The target was the heterocyst frequency control protein PatD from Chroococcales.

Target sequence: MLPSSYKEVYQNFLEALKSLQEAEKLSTEERITAFARVEHMFQNQLLTLTDEELDPNIVSRWLPIQTELHRMFKLLATDWLFLRSSRQVSTQKERLKLFCDRIEQMSKFCRILLEETD

Starting minibinder: SFDEIEEALEEFRRKLEAGEAFEEALEEFVDAVESYEGDDKEEVAERAFREVIERLDLSDKEWDILMRFAEKFLENQ

The two are predicted to dock like this:
């Protein structure tokens, strides 16, 4: 079972992801702020989580998901960079879809971790 | 199309296997992306940077370097 401090981190991150996922309804400034929040939480909260406090059985279930979340965040940040640089509407629409799909993917992994602790 | 970048991506991977420093090999790869002249350059470039992440298991340090190159690439477009 994940410690409560880990659960709180993933719950807060999931909330930030949900806010960012509504990006189609956000102004440009609101979208930038929402991504900055997700980035800050990932870098200063999720990346600080280690396996040192975890039972080995929990580590075997947690580590692959955390590793994939880390990889997905790198891809999300890349998607964000190219989305912000888009000048053509058709390119922006396609990139926004990819961006939102990745957010949903990351949210799914967060929910799996939160359910395993129930 | 991205097919024209595929050879450069494979060359990048070979240089890393041969022990070339990540930043030096990446610079050569990005030069190839910058040299692409198709109307779809922005799409090809985006895919190129994404494929580095998807095909290689980048450390955080290597990913930071990659993102600096991507930002510089976009500033020059």
């Amino acid at each position: 079972m994940l410690p409560s401090s880990y659960k709180e981190v993933y719950q807060n991150f999931l909330e930030a992801l949900k806010s960012l996922q509504e990006a189609e309804k956000l102004s440009t400034e609101e979208r930038i702020t929402a991504f900055a929040r997700v980035e800050h939480m990932f870098q200063n909260q999720l990346l600080t989580l280690t396996d040192e406090e975890l039972d080995p059985n929990i580590v075997s279930r947690w580590l692959p998901i955390q590793t994939e979340l880390h990889r997905m965040f790198k891809l999300l940040a890349t998607d964000w960079l190219f989305l912000r640089s888009s000048r053509q509407v058709s390119t922006q629409k396609e990139r926004l879809k990819l961006f939102c799909d990745r957010i949903e993917q990351m949210s799914k992994f967060c929910r799996i971790l939160l359910e395993e602790t129930d | 199309s991205f097919d024209e970048i595929e050879e450069a991506l494979e060359e990048f991977r070979r240089k890393l296997e041969a022990g070339e420093a990540f930043e030096e090999a990446l610079e050569e790869f990005v030069d190839a992306v910058e040299s692409y002249e198709g109307d779809d350059k922005e799409e090809v470039a985006e895919r190129a940077f994404r494929e580095v992440i998807e095909r290689l298991d980048l450390s955080d340090k290597e990913w930071d370097i990659l993102m600096r190159f991507a930002e510089k690439f976009l500033e020059n477009q």

Every structure described here, and every gain, loss or tie in binding, was computed rather than measured.

The first variant was E42V+E46I. Both binder glutamates had formed salt bridges with target R95, and E46 also lay against target F82, near the like-charged D79. The predicted effect on affinity was strongly detrimental. V42 only grazed R95 and I46 kept just F82, so leaving the arginine without its acidic partners was the likely cost.

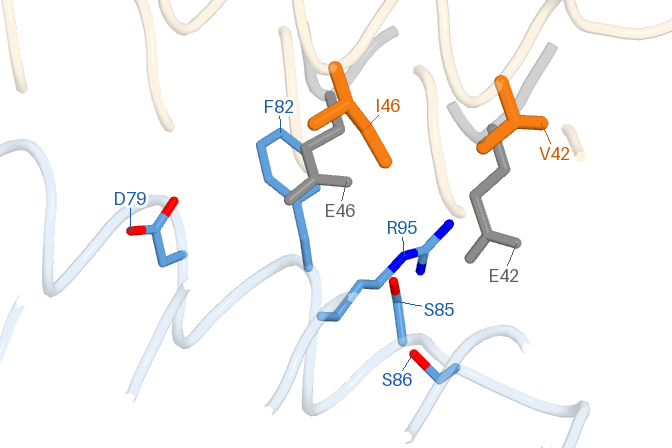
E42V+E46I beside target D79, F82 and R95, with old side chains in gray, new ones in orange and target residues in blue. In every panel, a dashed line is a polar contact in that particular model; the description keeps to bonds found in a majority of the models.

In I53V+E54D+M67L, binder I53 had rested on target K74 and L75, E54 had touched L75 and made a backbone hydrogen bond to R71, and M67 had covered T78 and L81. The variant was predicted to perform like the working design and was not kept. V53 and D54 preserved their contacts, while L67 lost target L81 and binder W63 gained hydrogen bonds to K74 and T78. These conservative swaps seemed tolerable together.

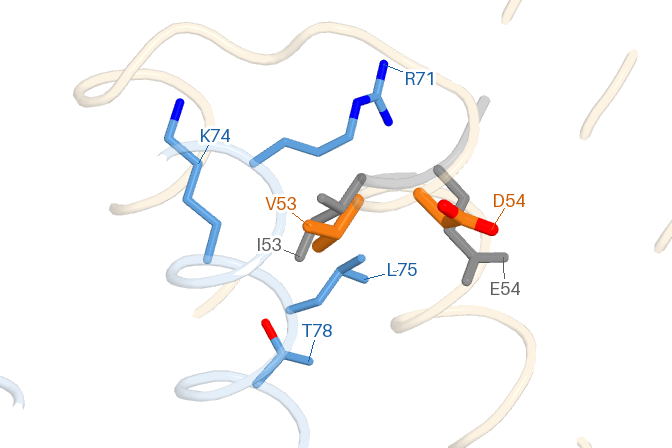
I53V and E54D with target R71, K74, L75 and T78.

E46A+I53L+S59A changed two residues of the binder's third helix and a loop serine that had brushed target K74. Modelled engagement fell relative to the working design. A46 retained target F82 but lost R95, and L53 traded K74 for T78. The missing salt bridge was a plausible cause, though the leucine's different shape may have contributed.

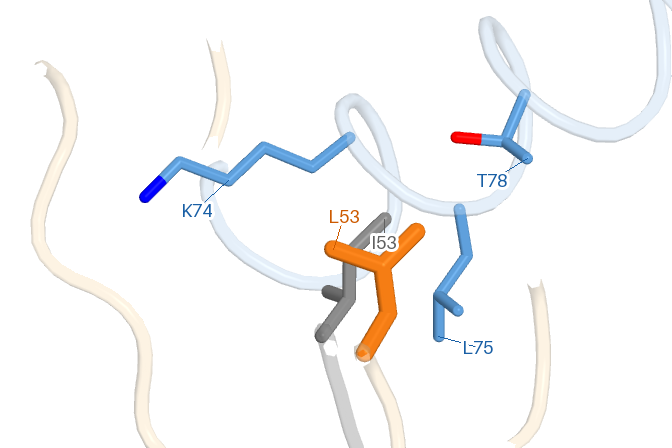
I53L with target K74, L75 and T78.

With E43Q+E46Y+L74R, E46 changed alongside binder E43, which had no steady contact, and binder L74, which had lain across target L81, F82 and S85. The expected outcome for binding was no change. Y46 stayed against target F82 and R95 and hydrogen-bonded to D79, while R74 added hydrogen bonds to S85. These may have offset the salt bridges lost from binder positions 46 and 50.

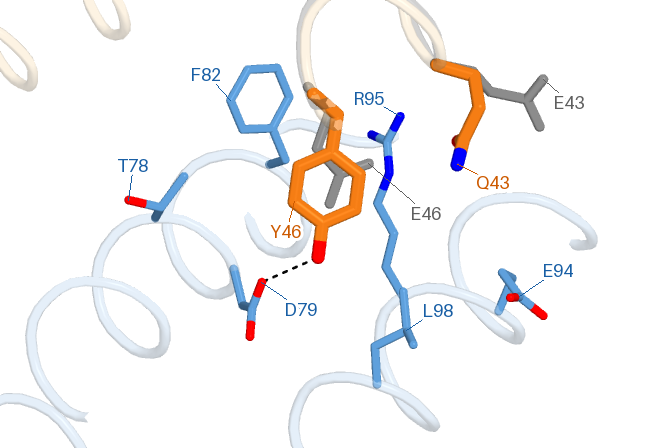
E43Q and E46Y with target D79, F82, E94 and R95.

E54T+M67F replaced the binder residues lying over target L75 and over T78 and L81, respectively. No effect on affinity was predicted. T54 lost L75 but kept the hydrogen bond to target R71, as a backbone interaction can, and F67 moved from T78 toward A77. Position 67 appeared to accept varied hydrophobic shapes.

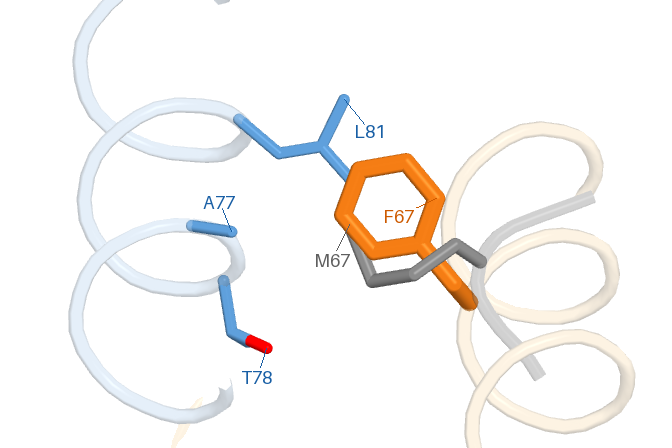
M67F with target A77, T78 and L81.

E46D+R55K+S59N shortened the binder acid facing target R95 and altered two residues with little or no target contact. In the model, it underperformed the working design. D46 kept the salt bridge and target F82 but no longer nestled against R95, while K55 and N59 gained nothing. Reach, as well as charge, probably mattered at position 46.

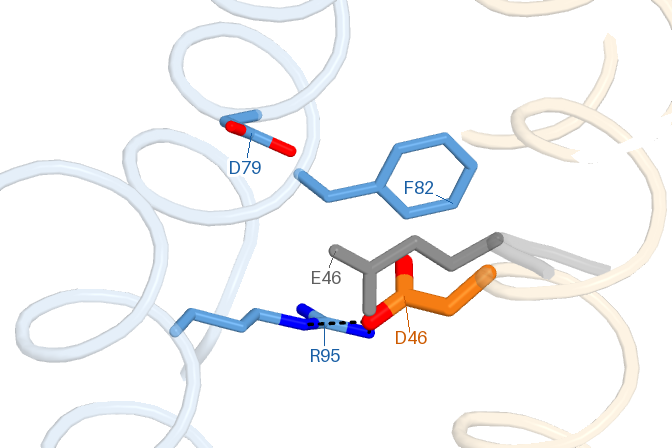
E46D with target D79, F82 and R95.

In E43I+L58P+D60S, the binder's L58 had made a backbone hydrogen bond to target K74, and D60 had bonded to H70 and formed a salt bridge with K74. Predicted engagement dropped sharply. The binder shifted, P58 met target F42, F73 and K74, and neither I43 nor S60 held a steady contact. Removing the aspartate anchor while constraining the loop with proline may have dislodged the original arrangement.

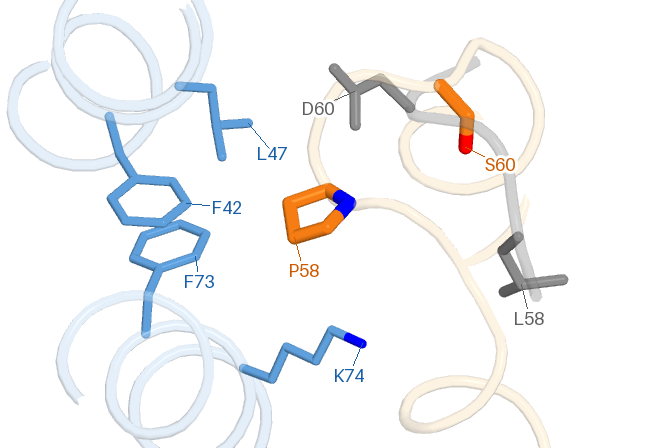
L58P and D60S near target F42, F73 and K74, with the old binder laid onto the new pose.

E46Q+L58E removed a binder charge facing target R95 and replaced the loop leucine bonded to K74. Computed binding was essentially unchanged. Q46 kept target F82 and hydrogen-bonded to both D79 and R95, suggesting that a long neutral amide could stand in for the acid. E58 lost the bond to K74, while binder E54 gained a salt bridge with R71.

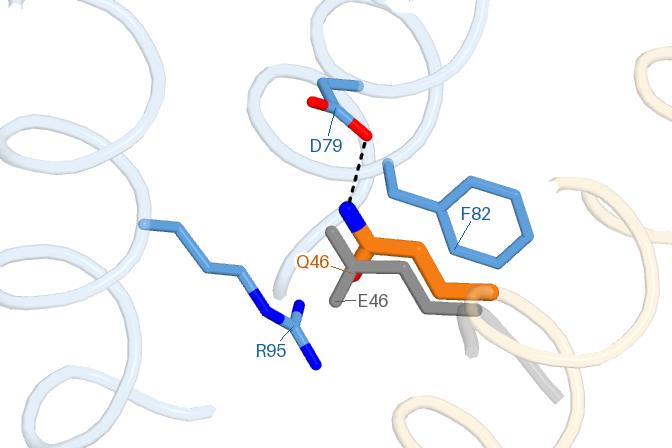
E46Q with target D79, F82 and R95.

E43K+L74M reversed the charge of the unengaged binder E43 and replaced the leucine spanning target L81, F82 and S85. The predicted effect on affinity was beneficial, and this became the working design. K43 formed a salt bridge with target E94, M74 kept F82 and S85, and binder Q77 gained a backbone hydrogen bond to R87. Either the new charge pair or the flexible methionine could have helped.

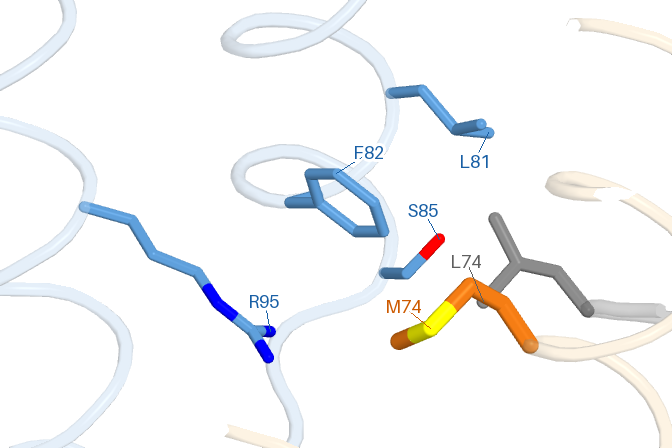
L74M with target L81, F82, S85 and R95.

I53Y altered a binder residue that now sat against target K74, L75 and T78. It was predicted to fall far short of the working design. Y53 reached target R71 and lost T78, and the hydrogen bonds from binder L58 to K74 and D60 to H70 disappeared. The ring was probably too bulky here and disturbed the neighboring loop.

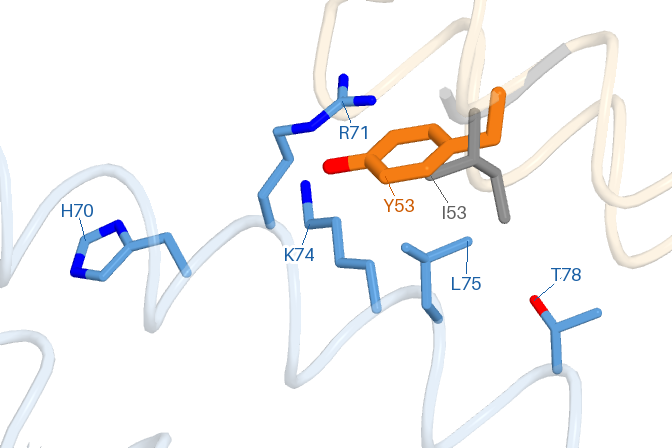
I53Y with target H70, R71, K74, L75 and T78.

W63F changed the aromatic residue on the binder's fourth helix that had leaned on target K74 and A77. Modelled engagement improved, and the mutation was carried forward. F63 touched the same residues, while binder M67 lost L81. The smaller ring may have fitted more comfortably, but the contacts did not explain the gain.

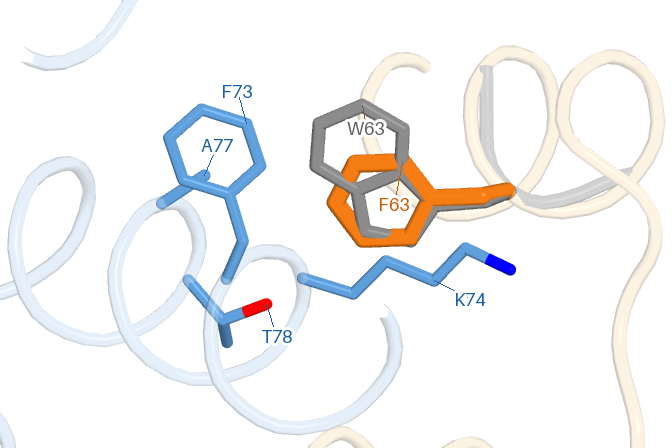
W63F with target F73, K74, A77 and T78.

I53V+A70L+M74L trimmed binder I53, enlarged A70, which had grazed target L81, and restored leucine over target F82 and S85. The expected result was no change in binding. V53 lost target T78, while L70 and L74 both contacted L81 and F82. The added hydrophobic coverage brought no evident net benefit.

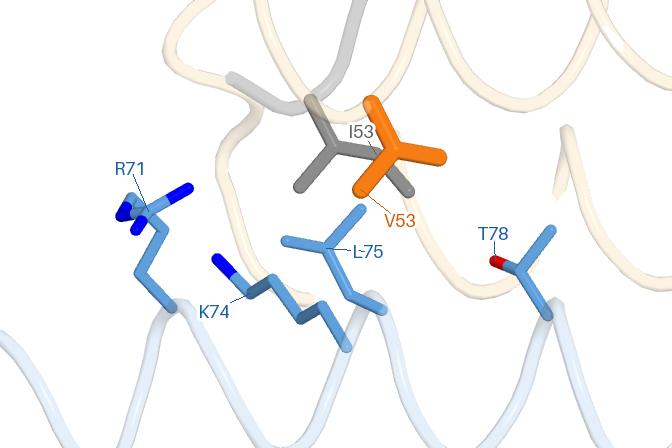
I53V with target R71, K74, L75 and T78.

In F49Y+I53V+E54I, binder F49 had rested on target F82, I53 on K74, L75 and T78, and E54 on L75. The predicted effect on affinity was favorable, and all three mutations entered the working design. Y49 kept F82, V53 gave up T78, and I54 held L75 with a backbone hydrogen bond to R71. Isoleucine plausibly suited the nonpolar L75 better than glutamate, but no mutation was isolated, and I53V had previously appeared only in neutral variants.

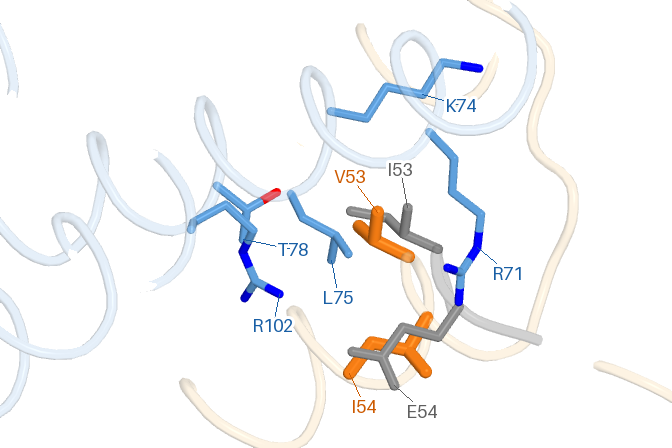
I53V and E54I with target R71, K74, L75 and T78.

E46Q+R50T+M74L revisited binder positions 46 and 74 and replaced R50, which had formed a salt bridge with target D79 and touched L98, near the like-charged R102. It underperformed the working design in the prediction. Q46 hydrogen-bonded to R95 and L74 regained L81, but T50 made only glancing contacts. Since E46Q and M74L had each occurred in neutral variants, losing the long arginine was the likeliest cause.

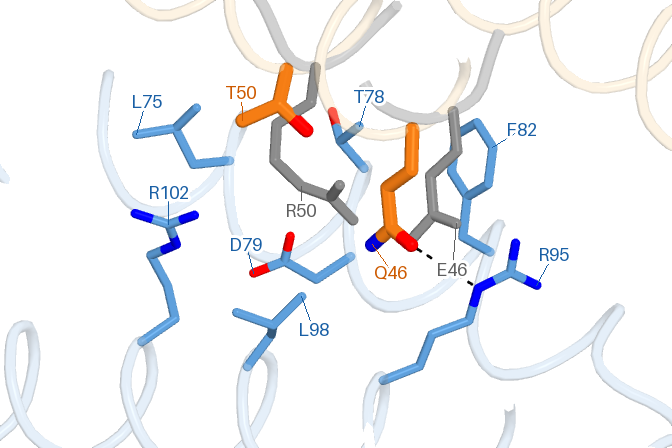
R50T and E46Q with target D79, F82, R95, L98 and R102.

E42Q+E71I replaced binder glutamates that had formed salt bridges with target R95 and R84, respectively. Computed engagement was reduced. Q42 scarcely reached R95, binder E46 lost its close fit against that arginine, and I71 settled against target L81. As with E42V, weakening the hold on R95 may have been costly, although I71 could have shared the blame.

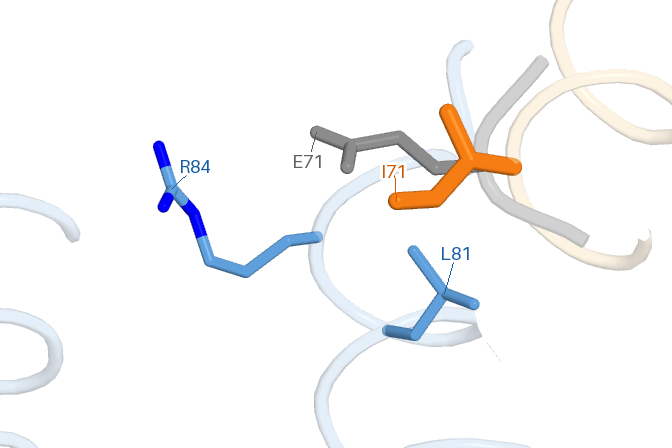
E71I with target L81 and R84.

A70L, on its own, enlarged a binder alanine that by now rested against target L81. The predicted outcome was a decline in binding. L70 still touched L81, and binder E71 joined it there. Crowding was possible, but the contacts did not show it, and the mutation had been tolerated alongside M74L and I53V, so the cost seemed to depend on context.

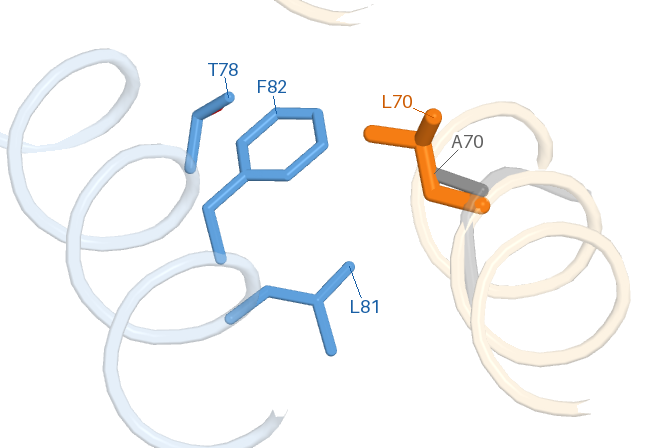
A70L with target T78, L81 and F82.

E71M replaced only the binder glutamate paired with target R84. No effect on affinity was expected from the model, and the working design stayed as it was. M71 exchanged the salt bridge for contact with target L81. That bridge therefore seemed replaceable, which pointed further toward E42Q in the earlier pair.

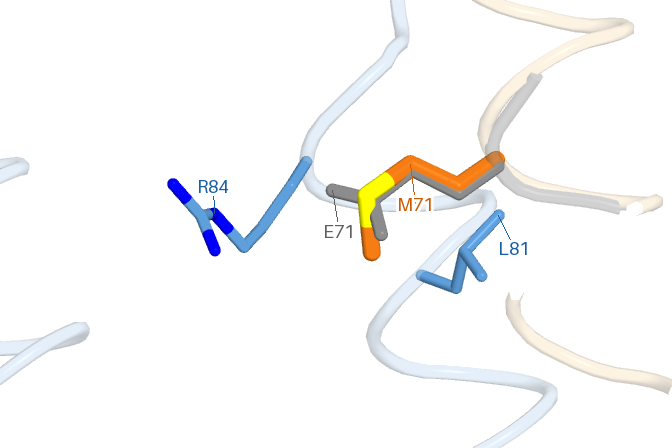
E71M with target L81 and R84.

The best design overall carried E43K+F49Y+I53V+E54I+W63F+L74M. It had a confidently modelled interface and was predicted to bind far better than the starting design.

Final minibinder: SFDEIEEALEEFRRKLEAGEAFEEALEEFVDAVESYEGDDKEKVAERAYREVVIRLDLSDKEFDILMRFAEKFMENQ

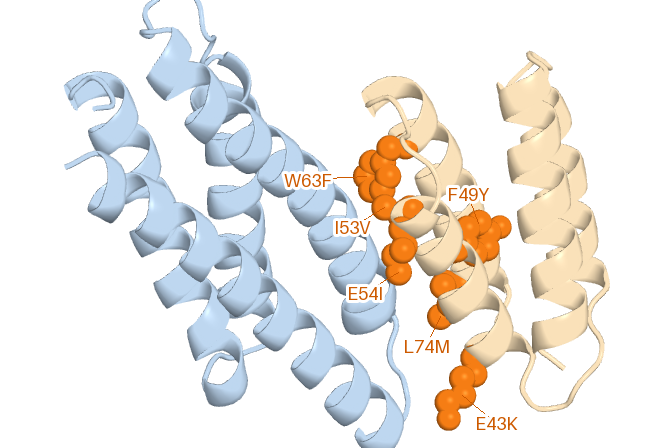
The final complex, with the target in pale blue, the binder in pale orange and side chains that differ from the start as orange spheres.

The predictions favored a binder that covered the target helix running from H70 to S85 with moderately sized, largely nonpolar side chains. These were valine or isoleucine at binder position 53 and isoleucine at 54 over target L75, phenylalanine at 63 against K74 and A77, and an aromatic at 49 with methionine at 74 around F82. Alanine sufficed at binder position 70, while 67 and 71 tolerated more variety.

Around that core, the predictions favored binder E42 and a long side chain capable of hydrogen bonding at 46 facing target R95, R50 facing D79, and D60 facing H70 and K74. Binder K43 arrived in a favorable pair, though its bridge to target E94 was not among the final contacts. The clearest things to avoid were a bulky ring at binder position 53, stripping the acids from both 42 and 46, and proline at 58 combined with loss of D60. Shortening 46 or 50, or enlarging 70 alone, also went with weaker predicted binding.